The target is septicolysin, from Pseudomonadota.

Target sequence: MKLAEALRERKELTSTIEVLRTRLLQNATIQEGTKPTEDPIEIMQALNNAVSRSIELICRINRTNSESVLDGRPLGDWVVERDQLMKKASVYREFANKAGSVVDRYSRSEILIIPTVNVKEYQKKADELAKEVRELDNKIQQANWNIDLL

Starting binder: GYFDDEIDLQASSLREKFAGRSPEVRKLAEIALDRIAELAKTATDSNDAYAAWSALMDLYDIADDEDADDEEQEEALEEFLESQ

Predicted starting complex, target first:
């Protein structure tokens, strides 16, 4: 199977485990003289099977990310870089936005509030970072579809 | 962990960008922010976090369009919400 398919199944298993948890808890107790809607032992067996599959997928995905090389680096390293640059891009965008929101504003003490930086320059830096993150994501997604799960 | 706390912090900044706009624009912006917060809150991996981040950057692009009038911003926000 492709790494992208494994990532999708891992996400589906997370949902399945949560649904099974909910169904299990709904069947933990009954009113005297009634029956549970579902057999909790069968639900528990389904939960155990889903967790076992999830363990296998997570371990294989982690191995694939560390052992598959893309442009001279482990695929997992590209993912870490994307994730950290996402945070950097967000901070730059928020900072530029905050600095640019001062239009003839005054503090509570009636002193003028001004930007500390060139707002247009930092808007451009934020745009460049966002473009870099999107290009890196495209590269990662292409790799996820071309790499077999180890 | 996957961007959910950062979304809450940035919501305040984005509300300030829309504060001078029509009530319709502000209402649509709040819906968009709620959608992004839900994406971040339900994220289960880094690809989910990227999707929430990408939506947030798109909302900033709408907010930062100084040349758009309120009708144009309404249309951009409606298109944003339809794509989610």
């Amino acid at each position: 199977m492709k790494l992208a398919e494994a990532l999708r199944e891992r996400k589906e298993l997370t949902s399945t485990i949560e649904v099974l948890r909910t169904r299990l808890l709904q069947n933990a107790t009954i009113q005297e003289g009634t029956k549970p809607t579902e057999d909790p032992i069968e639900i528990m067996q389904a939960l155990n099977n889903a967790v076992s599959r999830s363990i296998e997928l997570i371990c294989r995905i982690n191995r694939t990310n560390s052992e598959s090389v893309l442009d001279g680096r482990p695929l997992g390293d590209w993912v870490v870089e994307r994730d950290q640059l996402m945070k950097k891009a967000s901070v730059y965008r928020e900072f530029a936005n905050k600095a640019g929101s001062v239009v003839d504003r005054y503090s509570r003490s009636e002193i003028l509030i001004i930007p500390t930086v060139n707002v247009k320059e930092y808007q451009k830096k934020a745009d460049e970072l966002a473009k870099e993150v999107r290009e890196l994501d495209n590269k990662i997604q292409q790799a996820n579809w071309n790499i077999d799960l180890l | 962990g996957y961007f959910d706390d950062e979304i809450d912090l940035q919501a305040s900044s984005l509300r300030e960008k829309f504060a001078g706009r029509s009530p319709e624009v502000r209402k649509l912006a709040e819906i968009a922010l709620d959608r992004i917060a839900e994406l971040a809150k339900t994220a289960t991996d880094s690809n989910d976090a990227y999707a929430a981040w990408s939506a947030l950057m798109d909302l900033y692009d709408i907010a930062d369009d100084e040349d758009a009038d309120d009708e144009e911003q309404e249309e951009a926000l409606e298109e944003f919400l339809e794509s989610q």

All structures and binding outcomes here are computed, not measured.

## Variant 1

Q: Briefly, what do the binder replacements S to T at position 13 and D to G at 61 do to binding?

A: They greatly impair predicted binding, and no reliable complex emerges. Glycine cannot keep D61's salt bridge to target R93 and may loosen helix 3, though T13, near target E94 and N97, could contribute. The starting binder remains the current lead.

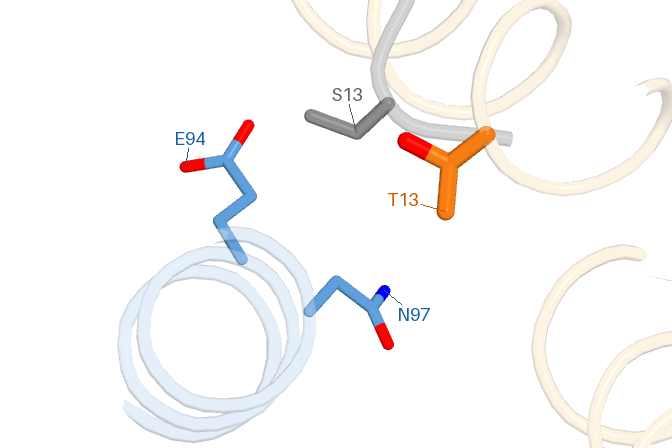
S to T at position 13, old side chain gray and new orange, with target E94 and N97 in blue. These views use one predicted model apiece and draw its polar contacts as dashes; the discussion ignores those that don't recur across predictions.

## Variant 2

Q: After S to A at position 13, L to I at 14, E to R at 16 and D to N at 45, how well does this binder bind?

A: Probably far less well, and its placement is uncertain. Neutral asparagine cannot keep D45's salt bridge to target R10, while arginine at 16 may repel target K98.

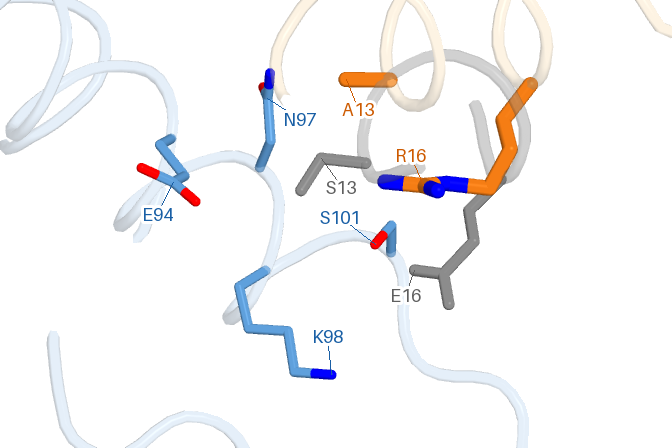
E to R at position 16 and S to A at 13, with target E94, N97, K98 and S101.

## Variant 3

Q: Is binding gained or reduced with K to P at position 17, D to N at 48 and Y to H at 50?

A: Sharply reduced, in a prediction that finds no convincing fit. Proline may disrupt helix 1, asparagine lacks the charge that pairs with target K11, and histidine probably covers target M86 and V133 less fully than tyrosine.

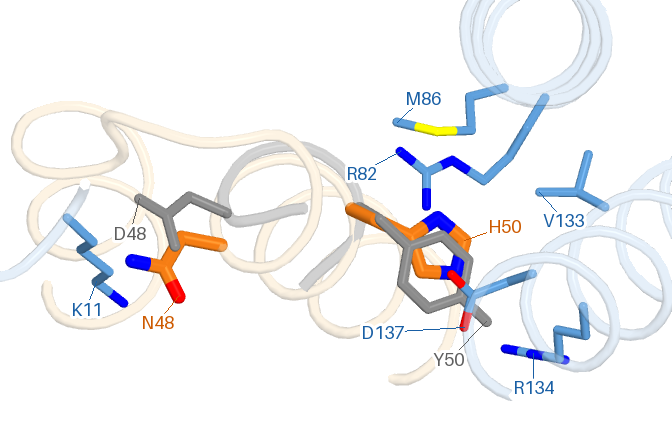
Y to H at position 50 and D to N at 48, overlaid on the earlier pose, with target K11, R82, M86 and V133.

## Variant 4

Q: Would you expect L to A at position 9, S to P at 13, W to K at 53 and E to Q at 66 to help engagement?

A: No, they should hinder it severely, and the binder cannot be placed reliably. Its W53 lies against target M86, A89, A130 and V133, a nonpolar patch probably unsuited to charged lysine. Proline within helix 1 and losing the salt bridge to target K120 may also cost.

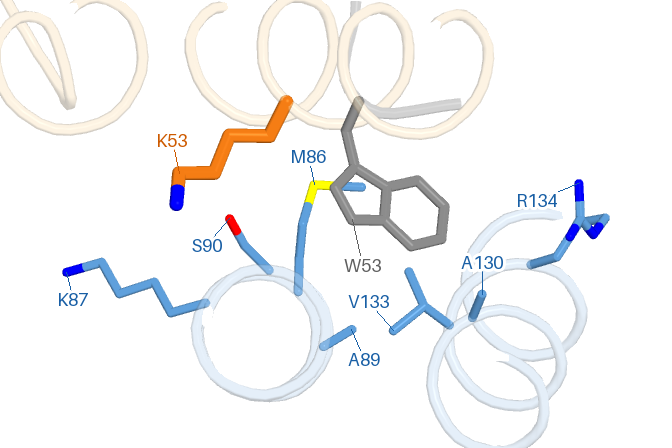
W to K at position 53, with target M86, A89, A130 and V133.

## Variant 5

Q: Briefly, how do Y to W at position 50 and D to E at 58 affect binding?

A: They are predicted to impair it greatly, leaving no dependable complex. Both keep their chemical class but grow, so tryptophan may crowd target R82, M86 and V133, or glutamate may misalign the salt bridge to target R134.

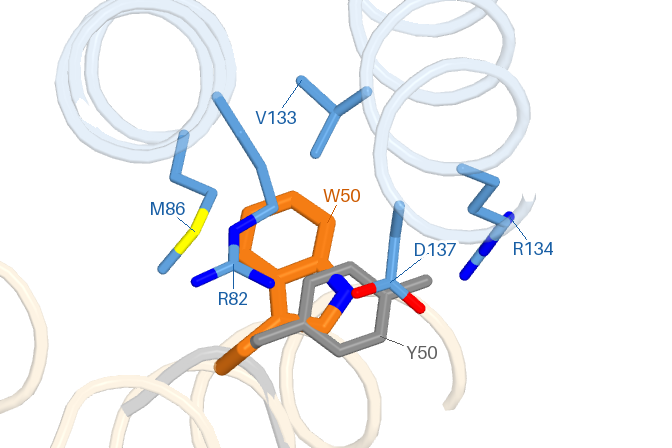
Y to W at position 50, overlaid on the earlier pose, with target R82, M86, V133 and D137.

## Variant 6

Q: After L to F at position 9, E to R at 16, W to F at 53 and Y to V at 60, how well does it bind?

A: Probably less well than before. Binder F9 gains packing against target E94, N97 and K98. However, phenylalanine at 53 has no ring NH and loses the hydrogen bonds to target M86 and S90, while short valine hardly reaches target R93. Salt bridges from binder D58 and D64 also disappear.

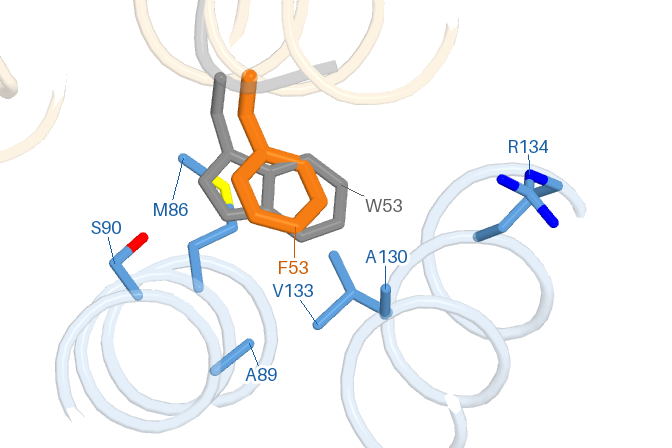
W to F at position 53, with target M86, S90 and V133.

## Variant 7

Q: Is binding gained or reduced with L to G at position 9 and K to A at 17?

A: Gained, by prediction, and this becomes the current lead. Position 9 still only grazes target E94, and alanine gives up lysine's hydrogen bond to target N97. The benefit may be indirect, since binder Q10 now hydrogen-bonds to target E94, and binder D64 to target N97.

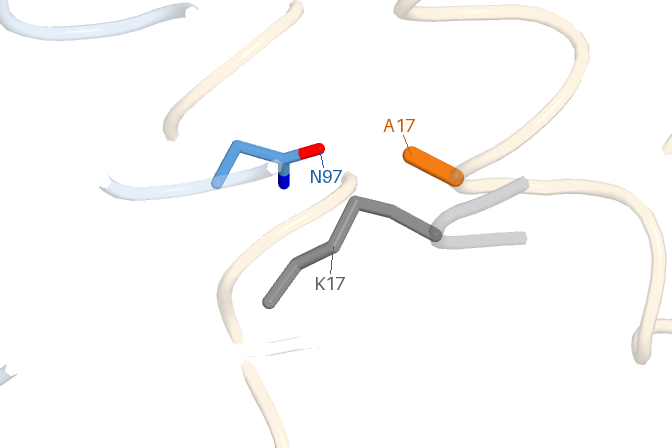
K to A at position 17, with target N97.

## Variant 8

Q: Would you expect A to M at position 17 and D to E at 61 to help engagement?

A: No, they should hinder it. Methionine rests against target N97, but binder D64 loses its hydrogen bond there. The longer acid at 61 also switches its salt bridge from target R93 to R134. Either shift could be responsible.

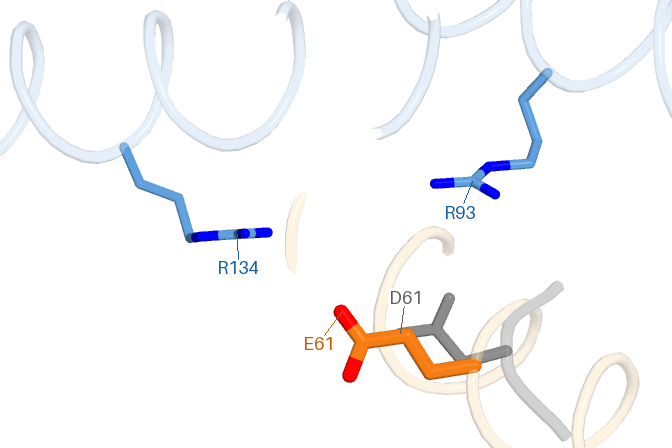
D to E at position 61, with target R93 and R134.

## Variant 9

Q: Briefly, what do D to E at position 5 and Q to L at 10 do to binding?

A: No real effect is predicted, so neither is kept. Position 5 makes no lasting contact. Leucine trades glutamine's hydrogen bonds for packing along target S90, R93 and E94, and gains and losses across the interface seem to balance.

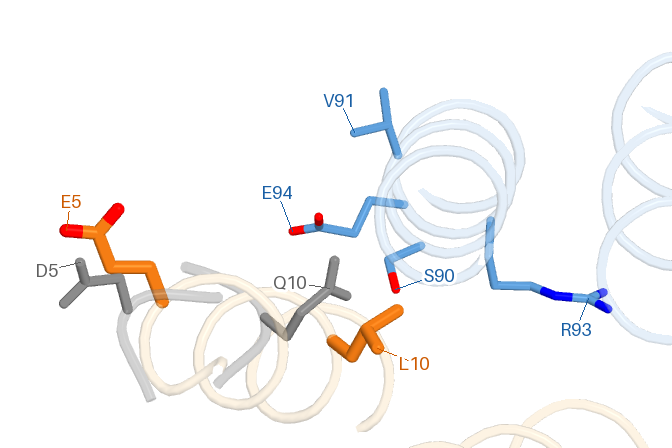
Q to L at position 10 and D to E at 5, with target S90, R93 and E94.

## Variant 10

Q: After Q to L at position 10, Y to F at 60 and D to Y at 64, how well does it bind?

A: Probably better than before, and all three enter the current lead. Binder L10 and F60 lie against target R93, whose long carbon chain can accommodate nonpolar neighbours. Binder Y64 gives up a salt bridge but keeps the hydrogen bond to target N97, and binder F3 settles against target M86 and K87. Leucine brings no net gain in variant 9, so the aromatic replacements or the combination may matter.

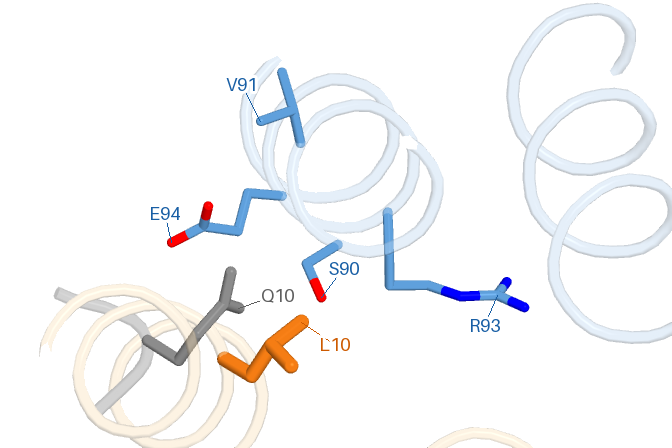
Q to L at position 10, with target S90, R93 and E94.

## Variant 11

Q: Is binding gained or reduced with A to I at position 11, E to R at 16, W to F at 53 and E to D at 66?

A: Predicted binding is greatly reduced, with no trustworthy arrangement to inspect. Phenylalanine cannot hydrogen-bond to target S90, arginine may disturb the bond to target N97, and aspartate may fall short of target K120.

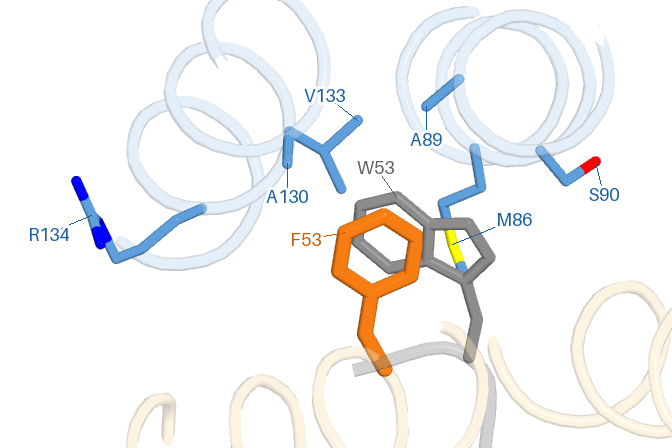
W to F at position 53, with target M86, S90 and A130.

## Variant 12

Q: Would you expect F to V at position 3, W to L at 53 and S to M at 54 to help engagement?

A: No, they should hinder it badly, and no clear binding mode appears. Removing the rings probably leaves target M86 and its neighbours poorly covered, while methionine may crowd target R134.

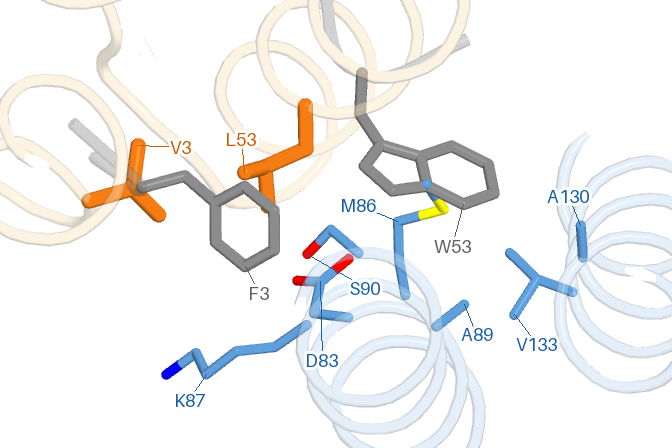
W to L at position 53 and F to V at 3, with target M86, K87 and V133.

## Variant 13

Q: Briefly, how do S to E at position 12, T to E at 42, A to L at 55 and L to A at 56 affect binding?

A: They improve predicted binding, and all four join the current lead. None touches the target consistently, so contacts explain little, although binder S13 gains packing against target E94. Perhaps the helices become steadier or sit together differently.

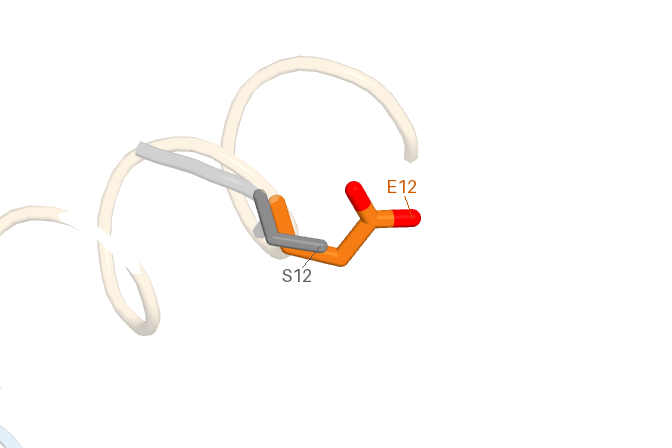
S to E at position 12, with no target residue nearby.

## Variant 14

Q: After D to E at position 5 and A to S at 11, how well does it bind?

A: Probably about as well as before, and the current lead stays. Both helix 1 positions remain without lasting target contact, and losing binder L10's backbone hydrogen bond with target E94 seems tolerable.

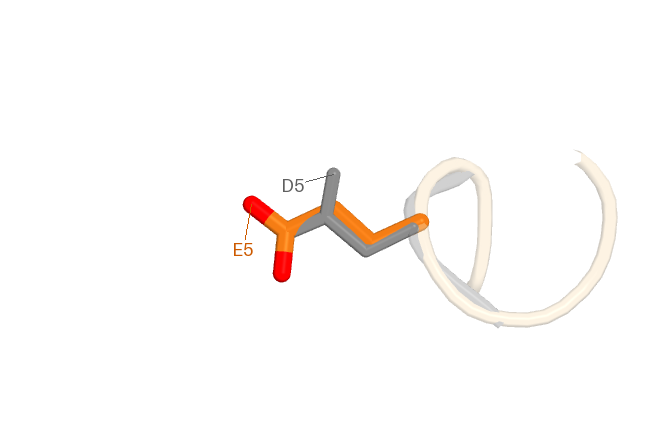
D to E at position 5, with no target residue nearby.

## Variant 15

Q: Is binding gained or reduced with F to Y at position 3, L to F at 10, A to L at 49 and F to W at 60?

A: Much reduced, as modelled. Tryptophan spreads across target R93, E94 and N97, but position 3 lets go of target M86 and K87, and binder S13 and E16 lose interactions with target N97. Added bulk may displace helix 1.

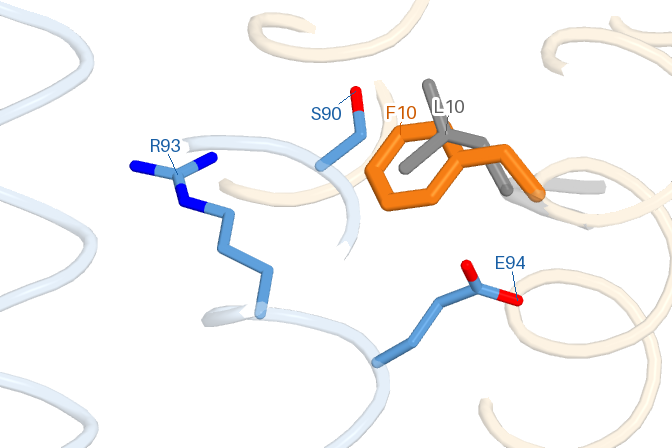
L to F at position 10, with target S90, R93 and E94.

## Variant 16

Q: Would you expect S to K at position 13 and W to Y at 53 to help engagement?

A: No, they should hinder it greatly. Lysine brings positive charge beside target K98, probably causing repulsion. Tyrosine, despite its hydroxyl, loses the hydrogen bond to target S90, along with packing against target A130.

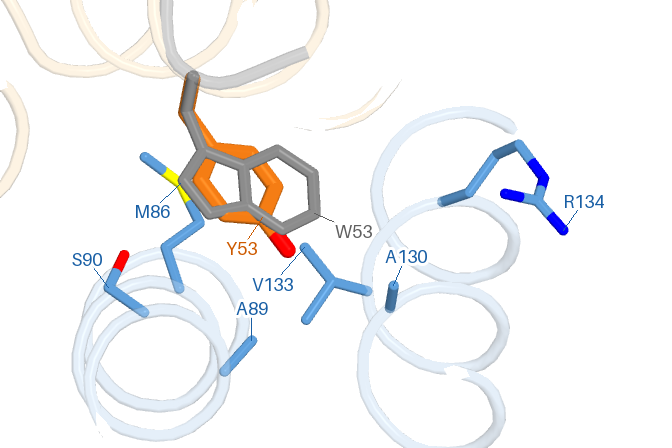
W to Y at position 53, with target M86, S90 and A130.

## Variant 17

Q: Briefly, what do E to S at position 6, E to D at 16, W to F at 53 and F to M at 60 do to binding?

A: They severely impair computed binding. The shorter residues at 6 and 16 give up packing against target K87 and bonds to target N97 and K98. Phenylalanine at 53 misses target S90 and A130, though methionine still meets target R93. Lost reach is a plausible common cause.

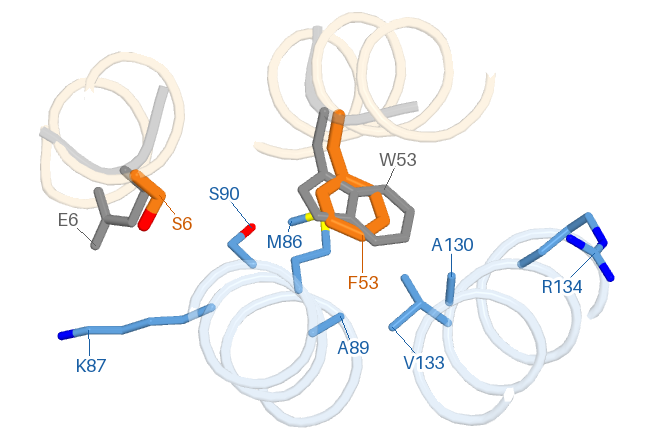
W to F at position 53 and E to S at 6, with target M86, K87 and S90.

## Variant 18

Q: After S to Q at position 54 and F to Q at 60, how well does it bind?

A: Probably far less well. Binder Q60 adds a hydrogen bond to target N97, but position 54 loses its backbone hydrogen bond with target R134, and binder L10 and S13 lose theirs too. A flexible amide may support this region less well than a ring.

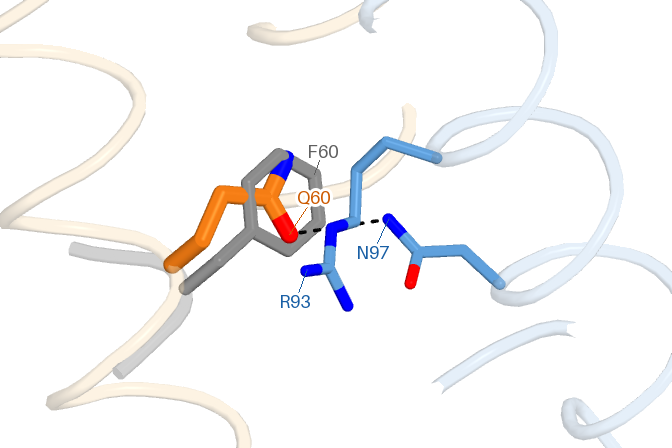
F to Q at position 60, with target R93 and N97.

## Variant 19

Q: Is binding gained or reduced with K to E at position 27 and L to M at 39?

A: Neither; predicted binding is essentially unchanged, and the current lead stays. Both sit in helix 2 without sustained target contact, which may explain why even a charge reversal is tolerated.

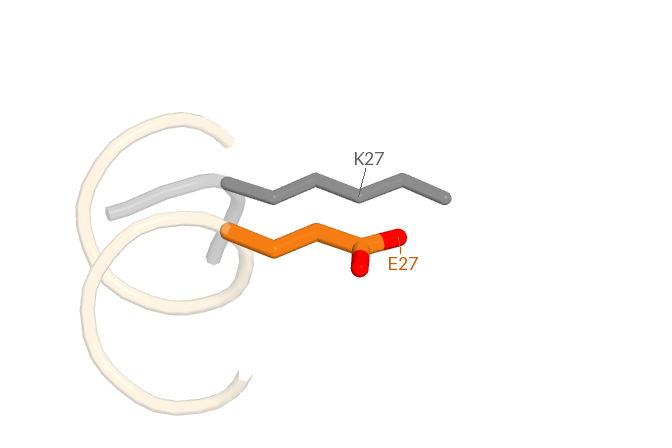
K to E at position 27, with no target residue nearby.

## What the target wants

Variant 13 is the best overall and is predicted to bind far better than the start. It carries G9 and A17 from variant 7, L10, F60 and Y64 from variant 10, and its own E12, E42, L55 and A56.

Final binder: GYFDDEIDGLAESLREAFAGRSPEVRKLAEIALDRIAELAKEATDSNDAYAAWSLAMDLFDIAYDEDADDEEQEEALEEFLESQ

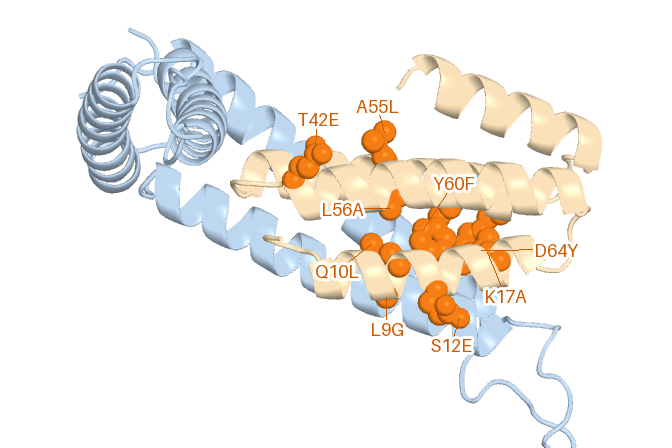
The final complex, target pale blue and binder pale orange, with side chains that differ from the start as orange spheres.

The predictions favor an aromatic core on binder helix 3. Its Y50 and W53 cover target M86 and V133, with tryptophan also hydrogen-bonding to target S90, while binder F60 and Y64 lie against target R93. Nonpolar binder F3 and L10 extend the packing to target K87 and S90.

Around that core, they favor acids facing positive charges: binder D45, D48, D58 and E16 pair with target R10, K11, R134 and K98, respectively. Small polar residues complete the fit, with binder S46 and N47 at target R82, binder S13 at target N97 and binder S54 at target R134.

Replacements always come in groups here, so individual preferences remain inferences. With that caution, the predictions favor keeping binder W53, Y50 and F60, and avoiding positive charge at 13 or 16, extra bulk at 54 and proline in helix 1.